Researcher: The target is an archaeal DNA-binding protein: MSEMTEEGEEGNASAYEKALEEARKERIAELQRRETLKQLLEPAAYERLANIRAASPQTYQQLASLVIYLYQNGQLRGKLSEEALQQLIGKIVSNRRETKITRISK

The starting nanobody, numbered sequentially, is: EVQLVESGGGLVQPGGSLRLSCAASGYDFVFYRHGWYRQAPGKGREFVAAIYLDGSTEYADSVKGRFTISRDNSKNTVYLQMNSLRAEDTAVYYCAAQDIFNPSNEYWGQGTQVTVSS

Modeller: Every structure and binding outcome here is predicted, not measured.

Researcher: In the binder's CDR2, Y52 touches target Q75 and R77, while D54 hydrogen-bonds to the backbone of target R77 and G78. In CDR3, F101 rests on target L66, L70 and K91. What happens to affinity with Y52L, D54G and F101V?

Modeller: Predicted affinity falls, and no reliable pose emerges. Lost hydrogen bonds and smaller side chains could both contribute.

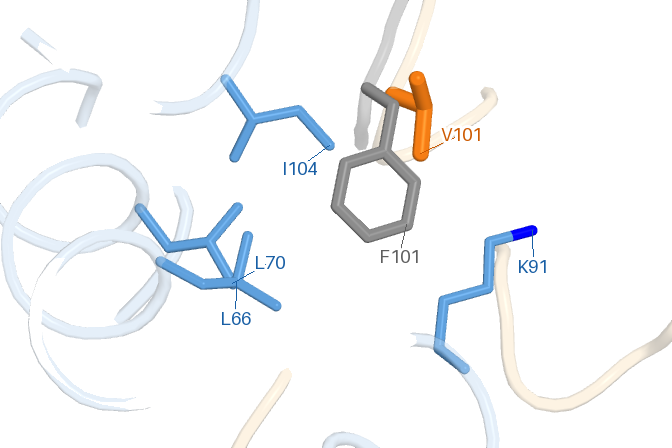
F101V overlaid on the reference pose near target L66, L70 and K91, with the old side chain gray, the new orange and target residues blue. Dashes in these pictures mark polar contacts in a single prediction; only those that persist from model to model count as bonds in the text.

Researcher: Binder L53 contacts target L76 and L88, and I100 contacts target L70 and Q75. Should the L53A, I100V mutant bind worse than the reference, still the starting design?

Modeller: Yes, it should bind worse, and its placement is uncertain. Both changes trim nonpolar side chains, probably leaving the target's leucines less covered.

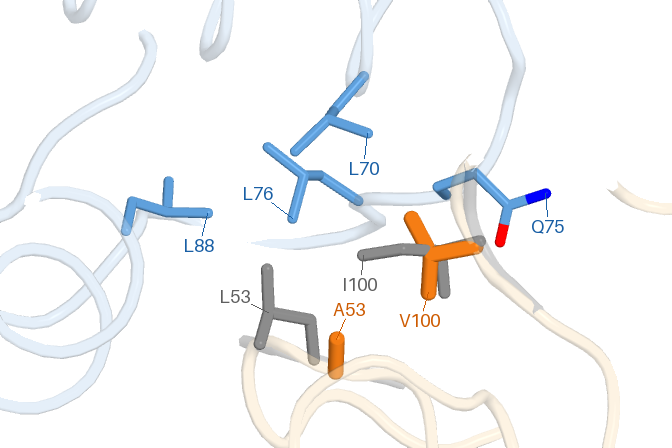
L53A and I100V overlaid on the reference pose, with target L70, Q75, L76 and L88.

Researcher: Do Y52F, I100L and F101L, at positions touching target R77, Q75 and L70, leave affinity intact?

Modeller: No, predicted affinity drops, with no dependable pose. All three replacements are hydrophobic, so shape or the lost hydroxyl may matter.

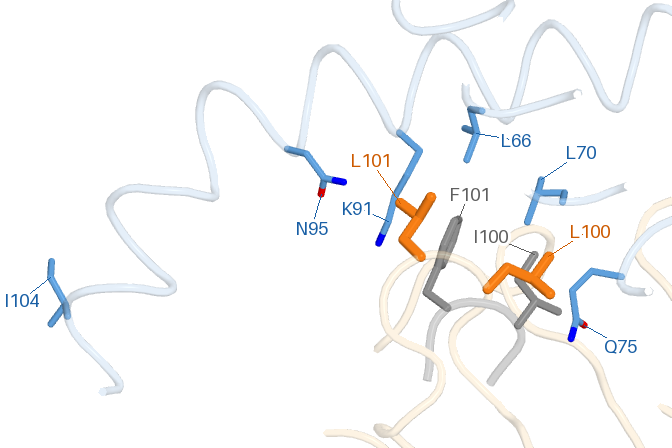
F101L and I100L beside target L66, L70, Q75 and K91.

Researcher: V30 in CDR1 leans on target Q87. Will the target be bound less tightly after V30T, paired with I100V beside target L70?

Modeller: Yes, less tightly in the prediction. Without a trustworthy pose, contacts cannot explain why.

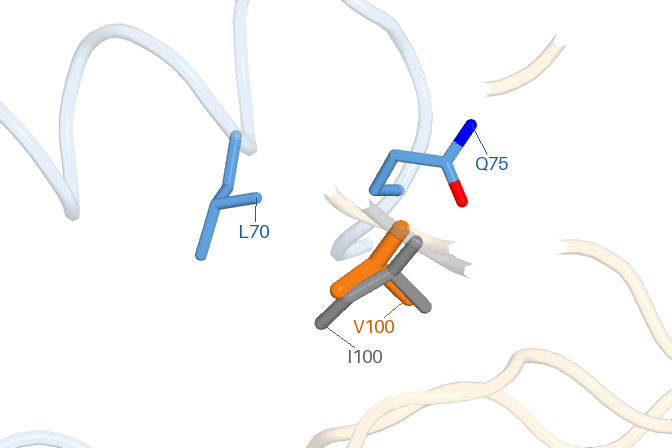
I100V next to target L70 and Q75.

Researcher: Binder F31 lies against target Q87, L88 and K91. If V30S, F31K and I100S were the only differences from the reference, would binding remain the same?

Modeller: No, it is expected to decrease, and the pose is unresolved. Polar replacements probably sacrifice packing, and the lysine may repel target K91.

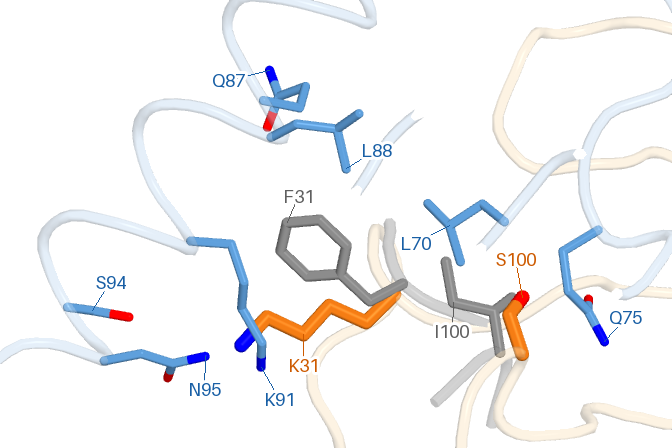
I100S and F31K overlaid on the reference pose, near target L70, Q75, L88 and K91.

Researcher: Binder D28 and R33 only graze target K91 and Q75, respectively, while L53 meets target L76 and L88. What happens to affinity with D28W, R33Y and L53E?

Modeller: Predicted affinity holds about steady, in a different pose, and the reference stays. W28 covers target L70, A84, Q87, L88 and K91, Y33 meets target I104, and E53 just brushes target Y69. The tryptophan may compensate for the lost leucine.

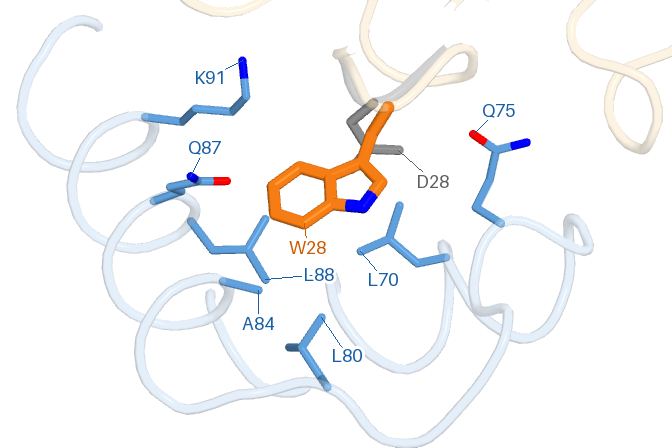
D28W with the old binder overlaid on the new pose, among target L70, A84, Q87, L88 and K91.

Researcher: Binder Y32 and T57 make no lasting target contact, unlike L53 on target L76 and L88. Should the Y32F, L53W, T57V mutant bind worse?

Modeller: No, it is predicted to bind far better, and becomes the reference. W53 spans target L70, L76, L80, A84 and L88 and hydrogen-bonds to Q75's backbone. F32 still makes no steady contact, and V57 skims target R77. F101 gains a backbone hydrogen bond with target Y69, while Y52 and D54 lose theirs to target R77. Filling the leucine-rich patch plausibly explains the gain, though no change is isolated.

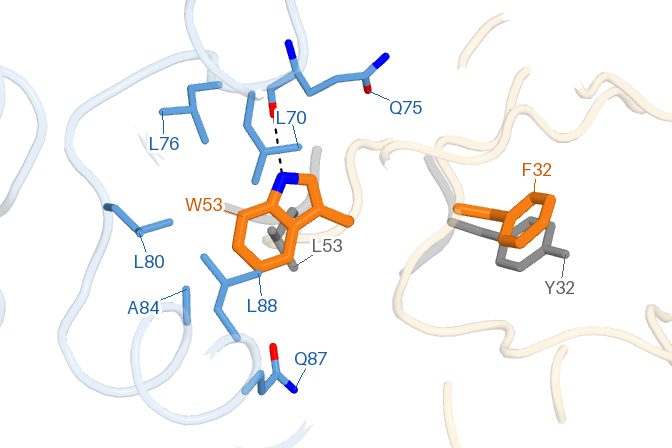
L53W and Y32F with target L70, Q75, L76, L80, A84 and L88.

Researcher: Binder D54 now barely reaches target L80 and A84, and F101 sits against target L66, L70, L88 and K91. Do D54I and F101Y leave affinity intact?

Modeller: No, computed affinity drops sharply, with no credible pose. The added hydroxyl may sit badly among leucines, or isoleucine may distort CDR2.

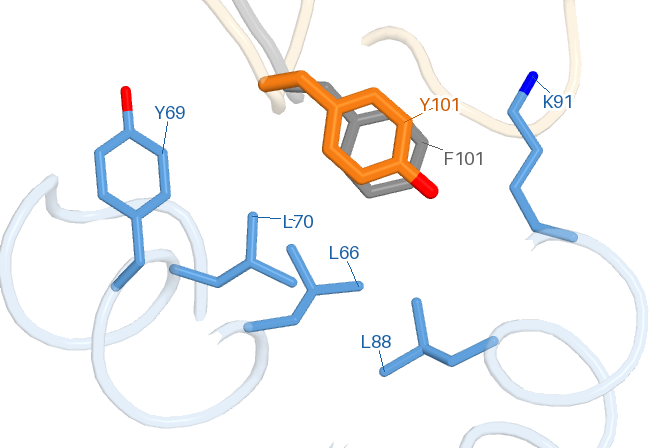
F101Y amid target L66, Y69, L70, L88 and K91.

Researcher: With W53 across the target's leucine patch and I100 on target L70 and Q75, will binding be less tight after W53I and I100V?

Modeller: Yes, far less tight, as modelled. V100 keeps the same partners, but I53 reaches only target L76. Lost coverage probably outweighs D54's regained hydrogen bonds to the target backbone.

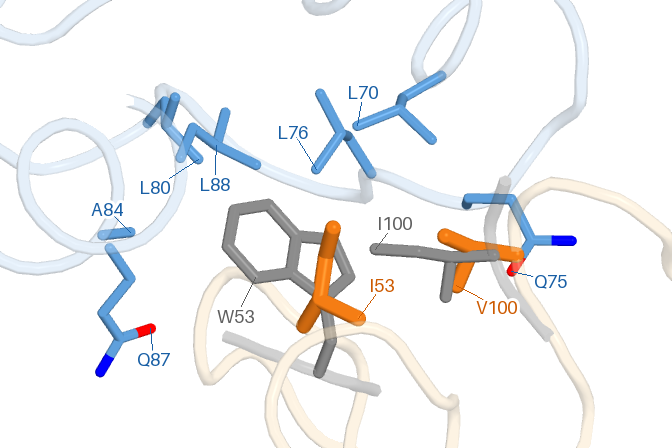
W53I and I100V with target L70, Q75, L76, L80 and L88.

Researcher: Binder Y52 rests on target Q75 and R77, beside W53 on the leucines. With only Y52L and W53F, would binding remain the same?

Modeller: No, it is predicted to increase, making this the reference. L52 touches target Q75, and F53 retains target L76, L80, A84 and L88. D54 again contacts target L76 and hydrogen-bonds to the backbone of R77 and G78. The smaller pair may let CDR2 settle while keeping a ring on the patch.

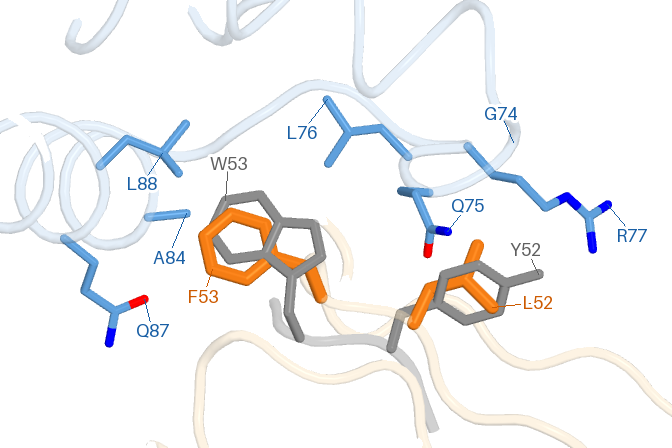
W53F and Y52L near target Q75, L76, R77, A84 and L88.

Researcher: What happens to affinity when L52Q and F101L replace the residues touching target Q75 and target L66, L70, L88 and K91, respectively?

Modeller: Predicted affinity falls steeply, and no pose is convincing. Leucine may be too small to replace the ring, though glutamine could also contribute.

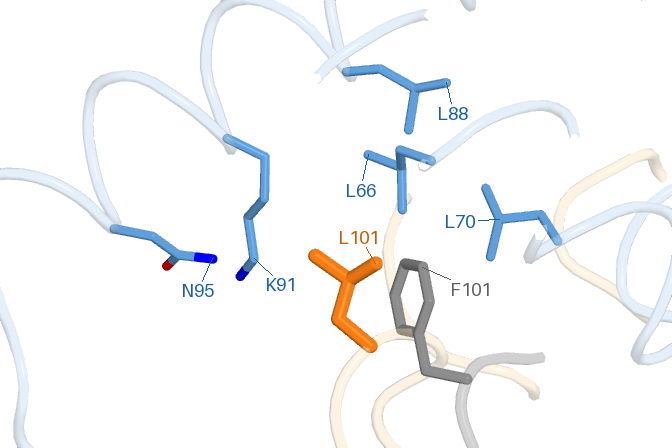
F101L beside target L66, L70, L88 and K91.

Researcher: Binder E58 packs against target R77 and forms a salt bridge with it, and I100 still meets target L70 and Q75. Should the E58D, I100L mutant bind worse?

Modeller: Yes, the prediction is worse than the reference. D58 keeps the bridge without the packing, and L100 keeps the same partners. Binder Q98 loses its hydrogen bond to target Q75, F101 trades target L88 for Y69, and F53 gains target L70. Altered length and branching seem to shift neighbouring contacts.

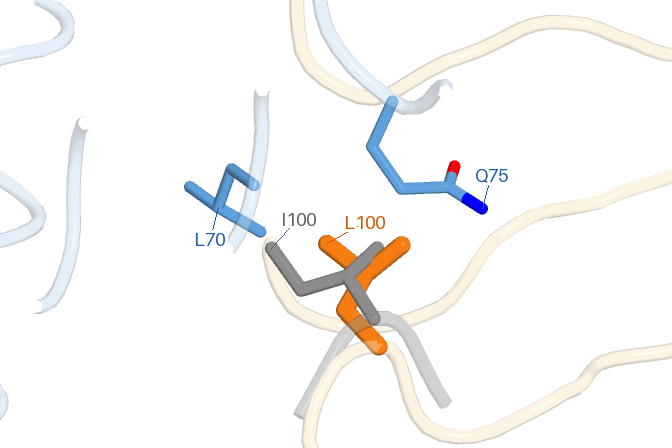
I100L against target L70 and Q75.

Researcher: Do F53R, at the target's leucine patch, and I100T, at target L70 and Q75, leave affinity intact?

Modeller: No, modelled affinity drops greatly, and the binder cannot be placed reliably. Charged and polar groups probably suit this greasy surface poorly.

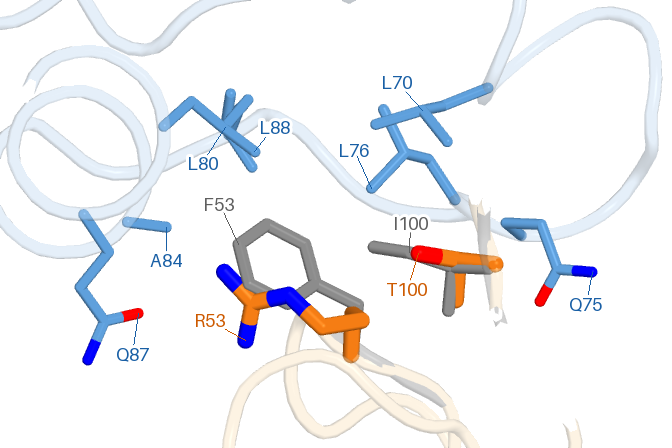
F53R and I100T overlaid on the reference pose, with target L70, Q75, L76, L80 and L88.

Researcher: Binder V30 now grazes target Q87, L52 meets target Q75, and F53 covers the patch. Will the target be bound less tightly after V30I, L52F and F53M?

Modeller: Yes, weaker binding is predicted. I30 packs against target Q87 and F52 adds target R77, but M53 misses target L80, and E58 stops packing against R77. Flexible methionine may fill the patch less well than a ring.

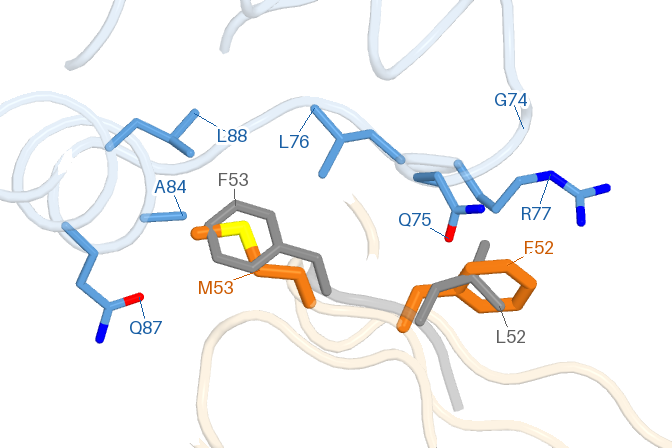
F53M and L52F near target Q75, L76, R77, A84 and L88.

Researcher: Binder F31 and F101 both touch target L88 and K91. With only F31T and F101T, would binding remain the same?

Modeller: No, a large decrease is predicted. Both threonines contact only target K91, with T31 hydrogen-bonding to it. Binder D99 gains a salt bridge there, while Q98 loses its bond to target Q75. The new polar contacts apparently cannot replace aromatic packing.

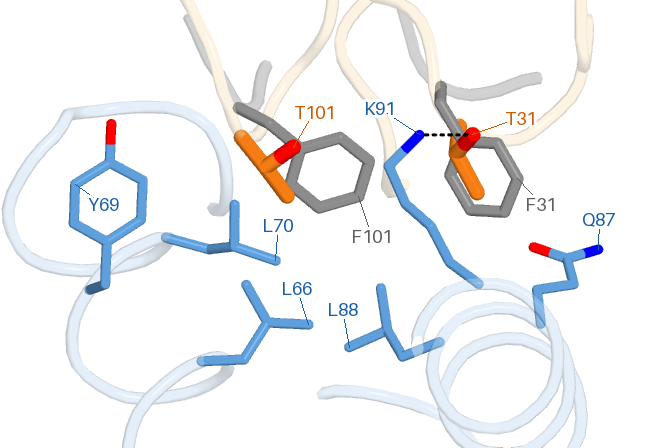
F31T and F101T with target L66, L70, Q87, L88 and K91.

Researcher: In CDR3, P103 brushes target Y69 and Q75. V30 grazes target Q87, and F31 meets target Q87, L88 and K91. What happens to affinity with V30E, F31Y and P103E?

Modeller: Computed affinity falls sharply. E30 and Y31 hydrogen-bond to target Q87, and E103 barely reaches target N73 and Q75. Y31 lacks the contact with target L88, and F53 loses target L80, suggesting that leucine packing matters more than the added bonds.

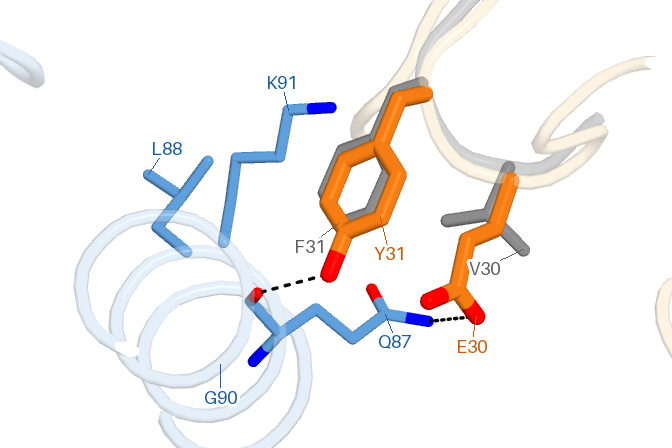
F31Y and V30E beside target Q87, L88 and K91.

Researcher: Which design comes out best?

Modeller: The one carrying Y32F, Y52L, L53F and T57V. It is predicted to bind far better than the start, with moderate confidence in its interface: EVQLVESGGGLVQPGGSLRLSCAASGYDFVFFRHGWYRQAPGKGREFVAAILFDGSVEYADSVKGRFTISRDNSKNTVYLQMNSLRAEDTAVYYCAAQDIFNPSNEYWGQGTQVTVSS

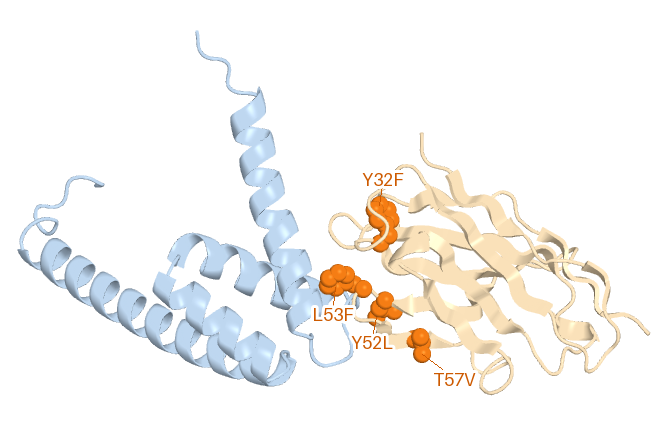
The final complex, target pale blue and binder pale orange, with side chains differing from the start as orange spheres.

Researcher: What does this target want from a binder?

Modeller: The predictions favor aromatic rings on its leucines: binder F53 on target L76, L80 and L88, F101 on target L66, L70 and L88, and F31 on target L88 and neighbouring Q87 and K91. Tryptophan also serves at binder position 53. Around these, they favor aliphatic L52 and I100 beside target Q75, Q98 hydrogen-bonding to that glutamine, D54 bonding to the backbone of target R77 and G78, and E58 pairing with R77's charge.

They disfavor replacing the rings with smaller or more polar groups, even tyrosine at binder positions 31 and 101, and every mutant altering I100 fares worse. Because the changes come in groups, each single-position preference remains an inference.